Target (CdiI immunity protein domain-containing protein, from Methylocystis; the sequence may be one domain of it): MRDIRRPEQFDSFCVGFDVALYRDAPRKRKGDFDAFIDGAIAYGLDGWDRRDLTILRDFLTSVLEGPDSAAMMNQLWKMTRPRYAFFSGPDAPADKPAIIQIFTRVLRAIEPKLT

Starting design (a nanobody, with residues numbered sequentially along the chain): QVQLVESGGGLVQPGGSLRLSCAASGSLDDFWGMGWYRQAPGKQRELVAHITSGGKTSYADSVKGRFTISRDNAKNTVYLQMNSLKPEDTAVYYCNEDPSFDGIILVRLDDEYGSWGQGTQVTVSS

Backbone model:
């Protein structure tokens, strides 16, 4: 697998995101899972300036639009030594593995902060 | 606190069958979904099969066609029927509830107390 040189901003985001996932992970059987995920993303992006957000956005875009995006994104996530993994369940779109859905959601959260 | 207890493991020859049970102390209707996982020595825990509260199922490619996950709400039990067993299926098998949304399952990877049960050993050997 090709080594990808990732910016420090990727590691910083992933550490904060994983902390929020670990701290707030739903133990309830039902809840607002969208708000939980979006809240964890917001925690990971909290306090970032435009320069750091731009670096992260550009890096994520390059990986998501590149070849083998799901495998590459999973490798990058694992390199940050997270407590959580994302698996595709029965309702997952065939062309959108869970890791791609998560990091597409991160890009969506970054975009308003850059305008 | 809901307790989950795995059972039904054992020693079986290749080509054999086993049925694992995951008994819950509470109602399965209260869960988002249930998953069966396995961990072989020196390997990471992997998702084997998942069933949603609505009854939809998914399987790892390595077990598709051989394993069937099912649930019995009256008994608050989730089953894993394992057919055509191979030596590669040797592992400790665990069940766990899995938060999920939009086809994403969030799985905790570590072994902290209270995160995972004791599991049930499946050994496939000639």
């Amino acid at each position: 697998m090709r080594d990808i040189r990732r910016p420090e901003q990727f590691d910083s985001f992933c550490v904060g995101f994983d902390v929020a996932l670990y701290r707030d992970a739903p133990r309830k059987r039902k809840g607002d899972f969208d708000a939980f995920i979006d809240g964890a993303i917001a925690y990971g992006l909290d306090g970032w300036d435009r320069r750091d957000l731009t670096i992260l956005r550009d890096f994520l875009t390059s990986v998501l639009e590149g070849p083998d995006s799901a495998a590459m994104m999973n490798q990058l996530w694992k390199m940050t030594r997270p407590r959580y993994a994302f698996f595709s369940g029965p309702d997952a779109p065939a062309d959108k593995p869970a890791i791609i859905q998560i990091f597409t959601r991160v890009l969506r959260a970054i975009e308003p902060k850059l305008t | 606190q809901v307790q989950l207890v795995e059972s039904g493991g054992g020693l079986v020859q290749p080509g054999g069958s086993l049925r694992l049970s995951c008994a819950a102390s509470g109602s399965l209707d209260d869960f988002w979904g249930m998953g069966w996982y396995r961990q072989a020595p020196g390997k990471q825990r992997e998702l084997v099969a998942h069933i949603t509260s609505g009854g939809k199922t998914s399987y790892a490619d390595s077990v598709k066609g051989r394993f069937t996950i099912s649930r019995d709400n009256a008994k608050n039990t989730v089953y894993l029927q394992m057919n055509s067993l191979k030596p590669e299926d040797t592992a400790v098998y665990y069940c766990n509830e899995d938060p999920s949304f939009d086809g994403i399952i969030l799985v905790r990877l570590d072994d902290e107390y209270g995160s995972w049960g004791q599991g049930t050993q499946v050994t496939v050997s000639s």

Every structure described here is a computed model, and every reported effect on binding rests on a computational interface score, not on an experiment.

Trial 1 makes a single replacement, K56E, in the starting design, which serves as the first incumbent. K56 sits in CDR2, where it rests against the target's P90 and D91 and forms a salt bridge with D91. The replacement is predicted to be neutral, and the incumbent stays. E56 has no lasting contact with the target, as might be expected of a negative side chain facing the negative D91. Elsewhere, the binder's D30 gains a salt bridge with the target's K30, which may offset the loss.

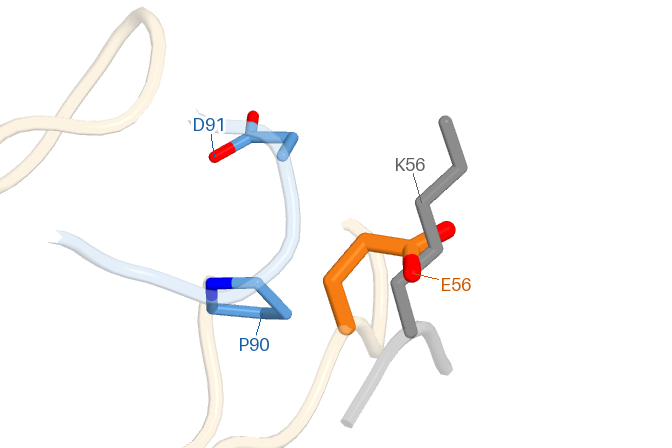
Close-up of K56E near the target's P90 and D91, with the old side chain gray, the new one orange and the target's residues blue. These views use one predicted model apiece and draw its polar contacts as dashes; the description keeps to bonds found in a majority of the models.

Trial 2 combines F31Y/S58P/F101L/L109R. In the incumbent, F31 (CDR1) touches the target's R29, S58 (CDR2) touches P90, and F101 (CDR3) lies against F33, D34 and I37. L109, also in CDR3, shares a backbone-to-backbone hydrogen bond with R83 and contacts R83, Y84 and A85. The combination ranks worse, so the incumbent stays. The model does not place this variant reliably enough for its contacts to be read. L109R brings a positive charge close to the target's positive R83, which may hurt, but the trial cannot separate the four replacements.

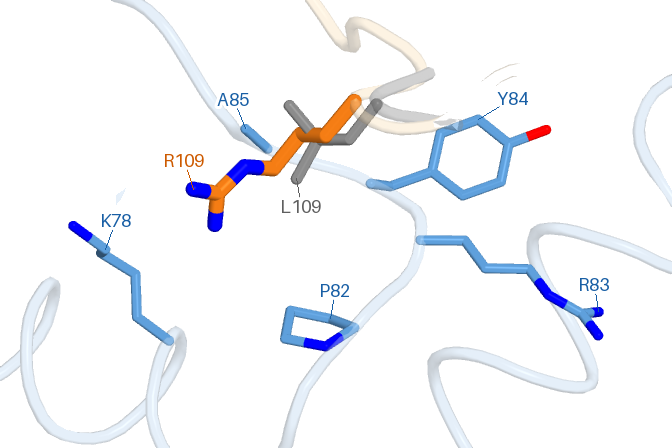
Close-up of L109R, with the target's K78, P82, R83, Y84 and A85 drawn.

Trial 3 tests H50L/G103M/L106Y/S115D. H50 (CDR2) only grazes the target's P90. The other three are in CDR3: G103 shares a backbone-to-backbone hydrogen bond with G89, L106 sits among F36, Y84 and F86, and S115 has no lasting contact. This variant is predicted to bind more weakly, and the incumbent is kept. Its modelled position is again too uncertain to give contacts. One possible factor is the bulkier, more polar tyrosine in the greasy surroundings of position 106, although no single replacement can be blamed.

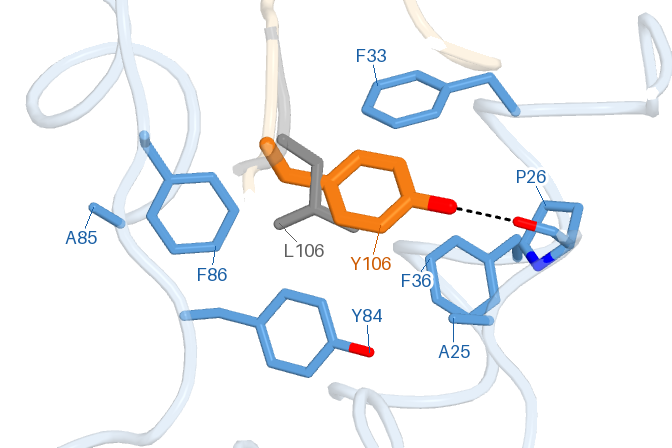
Close-up of L106Y, with the target's A25, P26, F33, F36, Y84, A85 and F86 drawn.

Trial 4 returns to K56, with its salt bridge to the target's D91 and its contact with P90, and makes the replacement K56S. The result ranks about level with the incumbent, which remains in place. S56 still touches P90 but no longer reaches D91, while the binder's E112 gains a hydrogen bond to the target's Y22. The charge pair at position 56 therefore seems to add little by itself, perhaps because it is replaceable by polar contacts elsewhere.

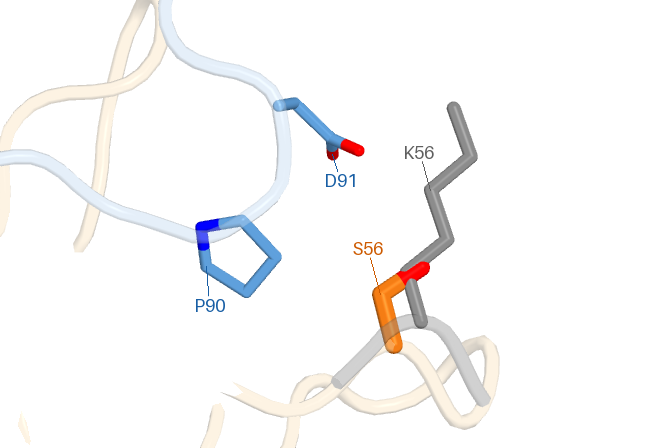
Close-up of K56S, with the target's P90 and D91 drawn.

Trial 5 is L109I. L109 lies in CDR3, bonded backbone to backbone with the target's R83 and in contact with R83, Y84 and A85. The replacement is predicted to be neutral, and the incumbent carries on. I109 keeps all of those contacts, which fits an exchange between two greasy side chains of equal size. Two contacts disappear elsewhere: K56 no longer touches P90, and D110 loses its salt bridge with R83.

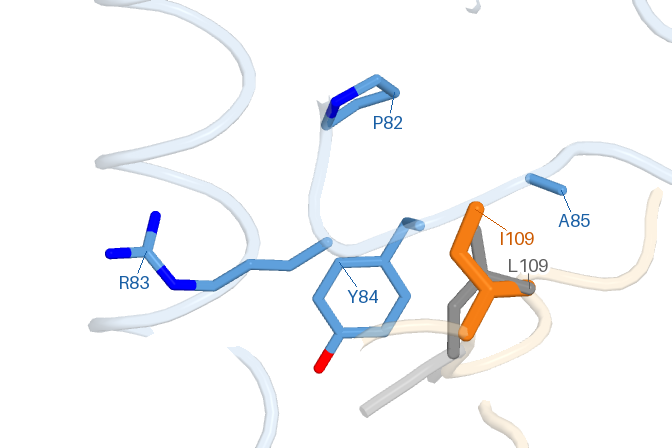
Close-up of L109I, with the target's P82, R83, Y84 and A85 drawn.

Trial 6 makes L109P at the same position, in the same incumbent. It too ranks about the same, and nothing is carried forward. P109 touches only the target's R83, without the backbone hydrogen bond. The binder's R108 also loses Y84, and D110 loses its salt bridge with R83. The contacts do not explain why so many losses cost so little in the prediction.

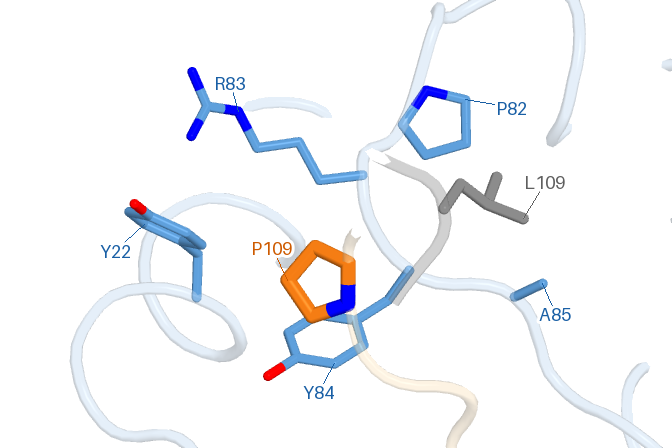
Close-up of L109P, with the target's Y22, P82, R83, Y84 and A85 drawn.

Trial 7 is L106I. L106, in the middle of CDR3, sits against the target's F36, Y84 and F86. The replacement is predicted to be beneficial, and the L106I design becomes the incumbent. I106 touches F33, I37, Y84 and F86, and the neighboring I104 of the binder now reaches F33 as well. Leucine and isoleucine are similarly greasy, so the gain probably comes from a better fit of shape among these hydrophobic residues.

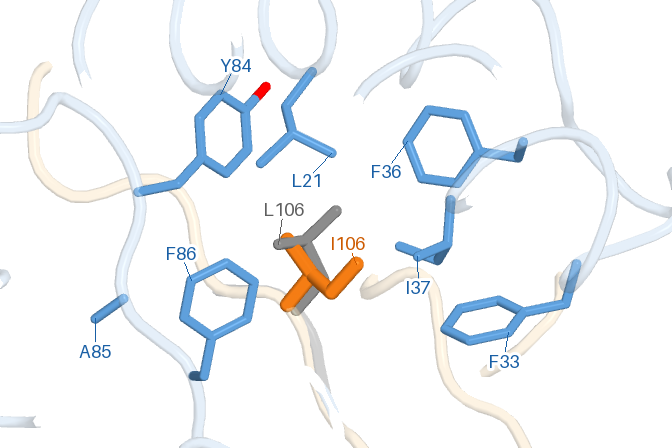
Close-up of L106I, with the target's L21, F33, F36, I37, Y84, A85 and F86 drawn.

Trial 8 applies S100Y/V107S/R108L/Y113S, all in CDR3, to the new incumbent. S100 only brushes the target's F33. V107 shares a backbone-to-backbone hydrogen bond with A85 and touches F87, R108 contacts Y22 and Y84 with a hydrogen bond to Y22, and Y113 touches Y22. Together the four are predicted to be neutral, so the incumbent stays. Y100 gains contacts with G89 and P90 and hydrogen bonds to D91, and L108 adds R83 to its contacts. S107 and S113 keep the contacts of the residues they replace. Against this, the binder's W32 loses F36, and L109 loses R83 and Y84, so gains and losses may simply cancel.

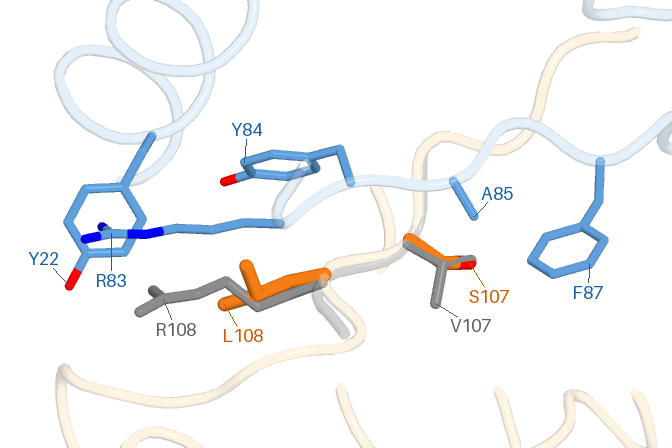
Close-up of V107S and R108L, with the target's Y22, R83, Y84, A85 and F87 drawn.

Trial 9 joins D30G/F31L/K56E/I105V. In CDR1, D30 shares a backbone-to-backbone hydrogen bond with the target's K30, and F31 touches R29. K56 again pairs with D91 and touches P90. I105, in CDR3, is bonded backbone to backbone with F87 and lies against F87 and G89. The combination ranks far worse, and the incumbent is retained. No dependable contacts can be read from the model. K56E alone was neutral in the starting design, which suggests that the harm lies in the other three or in the combination, but nothing here tells them apart.

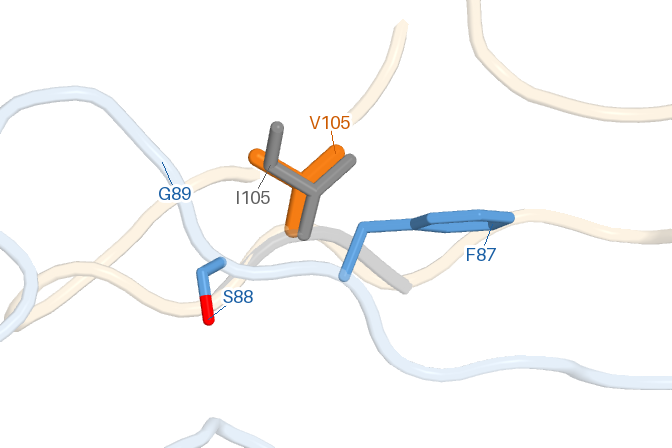
Close-up of I105V, with the target's F87, S88 and G89 drawn.

Trial 10 brings together D29N/I104L/L109V/D110T. D29 (CDR1) lightly touches the target's K30. In CDR3, I104 sits among F33, A98, Q101 and I102, L109 holds its backbone bond and side-chain contacts around R83, and D110 forms a salt bridge with R83. The variant is predicted to bind far more weakly, leaving the incumbent in place. Its pose is too uncertain to interpret. D110T removes a negative charge facing the positive R83, which may contribute, though the four replacements are not separated.

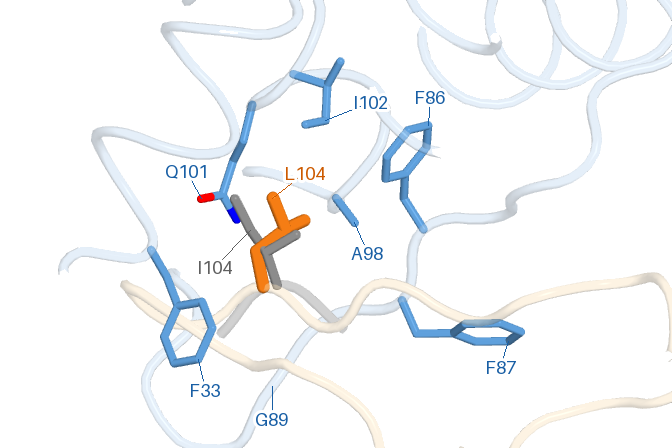
Close-up of I104L, with the target's F33, F86, F87, G89, A98, Q101 and I102 drawn.

Trial 11 is the single replacement E97R. E97, in CDR3, touches the target's R29 and forms a salt bridge with it. R97 ranks lower than the incumbent, which stays. The new side chain makes a hydrogen bond to the backbone of the target's P26. Meanwhile the binder's F31 loses R29, W32 loses F36, and R108 loses its hydrogen bond to Y22. The likely reason is charge, since an attraction to R29 gives way to two positive side chains near each other.

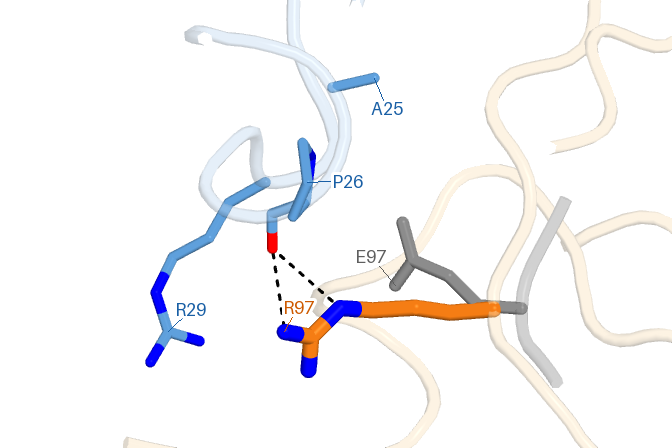
Close-up of E97R, with the target's A25, P26 and R29 drawn.

Trial 12 pairs S58I/V107I. S58, in CDR2, has slight contact with the target's P90, while V107, in CDR3, is bonded backbone to backbone with A85 and touches F87. The pair is predicted to be deleterious, so the incumbent holds. I58 actually gains F87, G89 and P90, and I106 gains F36. I107 keeps the A85 hydrogen bond but touches A85 rather than F87. The binder's I104 loses I102, and R108 loses Y22. The extra bulk may disturb its neighbors, but which replacement matters is unknown.

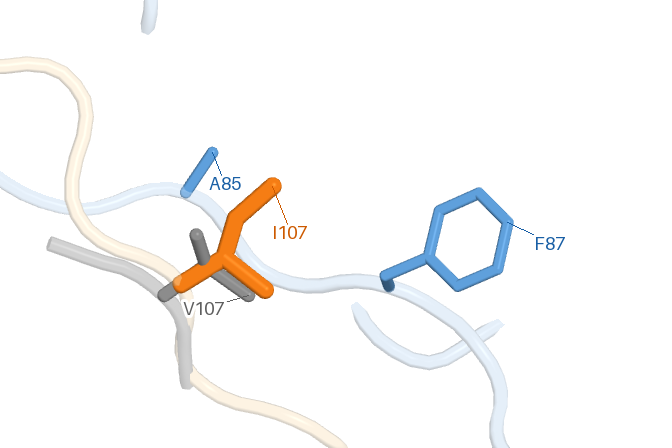
Close-up of V107I, with the target's A85 and F87 drawn.

Trial 13 makes F101N/R108N, both in CDR3. F101 touches the target's F33, and R108 contacts Y22 and Y84, with a hydrogen bond to Y22. The pair ranks far better and becomes the incumbent, with L106I still in place. N101 keeps F33, and N108 keeps Y84 but gives up Y22. The binder's P99 gains F33, and D102 gains contact with D91, including a backbone-to-backbone hydrogen bond. Contacts are also lost: F31 to R29, the E97 salt bridge with R29, and L109 to R83. This mixed balance does not account for so large a gain, and the two replacements are not tested apart.

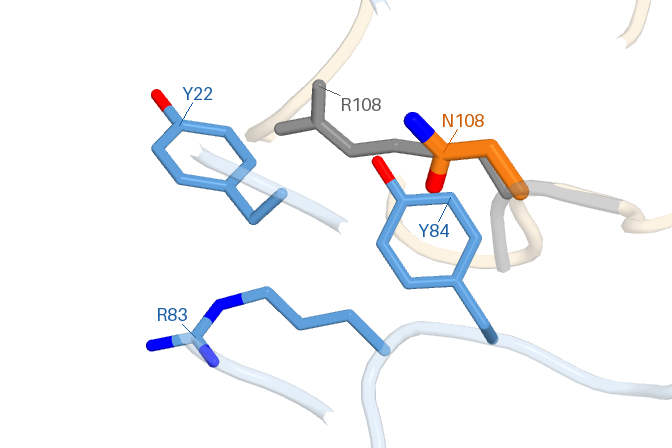
Close-up of R108N, with the target's Y22, R83 and Y84 drawn.

Trial 14 tries S58Y/I106Y on that design. S58 lightly touches the target's F87, S88, G89 and P90, and I106 is surrounded by F33, F36, I37, Y84 and F86. The result ranks far lower, and the incumbent is unchanged. Y58 has only slight contact with F87 and S88. Y106 touches L21, F36, Y84 and F86 but loses F33 and I37. Elsewhere, G103 loses a backbone hydrogen bond to Q101, and I105 loses its contact with F87. Tyrosine is larger and more polar than isoleucine, so it may fit poorly among these greasy residues, though S58Y could share the blame.

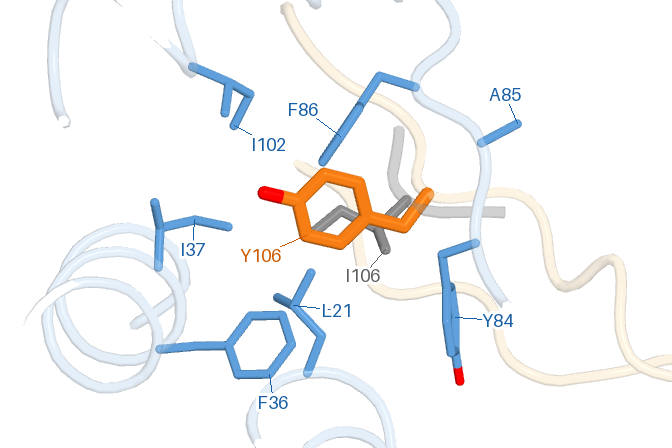
Close-up of I106Y, with the target's L21, F36, I37, Y84, A85, F86 and I102 drawn.

Trial 15 tests S58A/G103N/V107P/G114D. S58 has its slight contacts with the target's F87 to P90. G103 makes backbone hydrogen bonds to G89 and Q101, V107 shares one with A85, and G114 has no lasting contact. The set is predicted to bind more tightly, and all four replacements enter the incumbent. A58 keeps the same light contacts, and D114 still has none. N103 keeps the G89 bond and touches D91, while P107 keeps the A85 bond and touches A85, F86 and F87. I106 loses F36. The added greasy contact at P107 may help, but the gain belongs to the set.

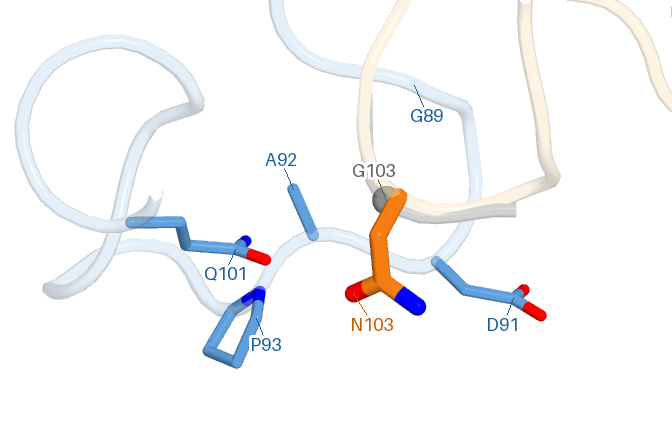
Close-up of G103N, with the target's G89, D91, A92, P93 and Q101 drawn.

Trial 16 applies D30G/T57I/P99D/I106E. D30 (CDR1) grazes the target's R29 and K30, and T57 (CDR2) grazes P90. In CDR3, P99 touches F36, and I106 contacts F33, Y84 and F86. The variant ranks far worse, and the incumbent stands. E106 forms a salt bridge with K28 and still touches F33, Y84 and F86. D99 contacts K28 and F33, G30 touches nothing lasting, and I57 still grazes P90. A58 gains P90 and N101 a hydrogen bond to D34, while W32 loses F36 and P107 loses F86. A charged glutamate among aromatic residues is a plausible cost that the salt bridge does not repay, though the other replacements may contribute.

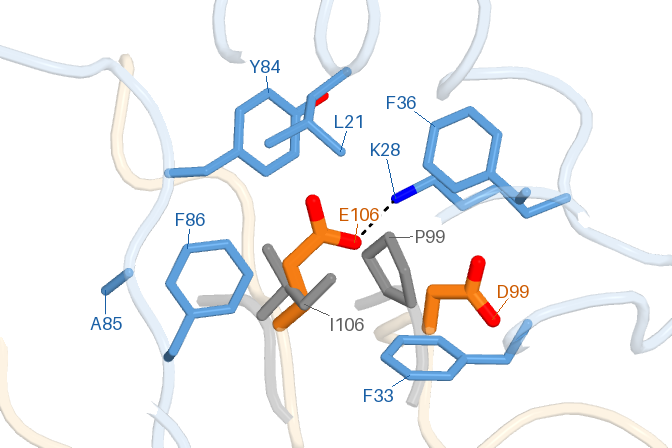
Close-up of I106E and P99D, with the target's L21, K28, F33, F36, Y84, A85 and F86 drawn.

The overall best is the design from trial 15, which carries S58A/F101N/G103N/L106I/V107P/R108N/G114D and ranks far better than the starting design: QVQLVESGGGLVQPGGSLRLSCAASGSLDDFWGMGWYRQAPGKQRELVAHITSGGKTAYADSVKGRFTISRDNAKNTVYLQMNSLKPEDTAVYYCNEDPSNDNIIIPNLDDEYDSWGQGTQVTVSS

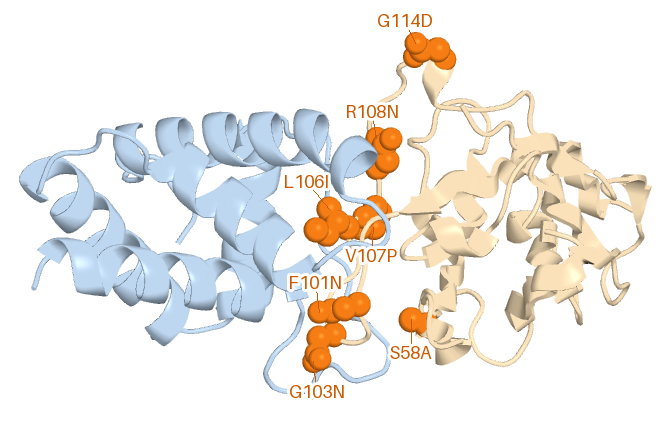
The whole final complex, with the target pale blue, the binder pale orange, and the side chains that differ from the start shown as orange spheres.

For this target, the predictions favor a CDR3 whose center is greasy and well shaped. I104 and I106 carry it, reaching F33, Y84, F86, A98, Q101 and I102 of the target. At 106, isoleucine alone outranks leucine, while tyrosine and glutamate appear only in combinations that rank worse or far worse. Alongside, the binder's 103, 105, 107 and 109 share backbone hydrogen bonds with the target's G89, F87, A85 and R83. Position 107 accepts proline within a favorable set, and 109 tolerates isoleucine or proline, so neither demands one exact side chain.

Around that core, polar and small residues do well. Asparagine at 101 and 108 arrives with the largest predicted gain, and asparagine at 103 and alanine at 58 with a further one, although none is tested alone. Bulkier residues at 58 occur only in losing combinations. In CDR1, W32 lies against K28, R29, F33 and F36 and is never replaced, so its importance is presumed rather than tested.

Charge calls for care. Near the target's R29, a positive side chain at 97 is best avoided, though the original salt bridge there is not essential, since it is absent from the best design's modelled contacts. D110 is worth keeping opposite R83, with the doubt that its loss was tested only in company. K56 can pair with D91, but replacing it alone changes little.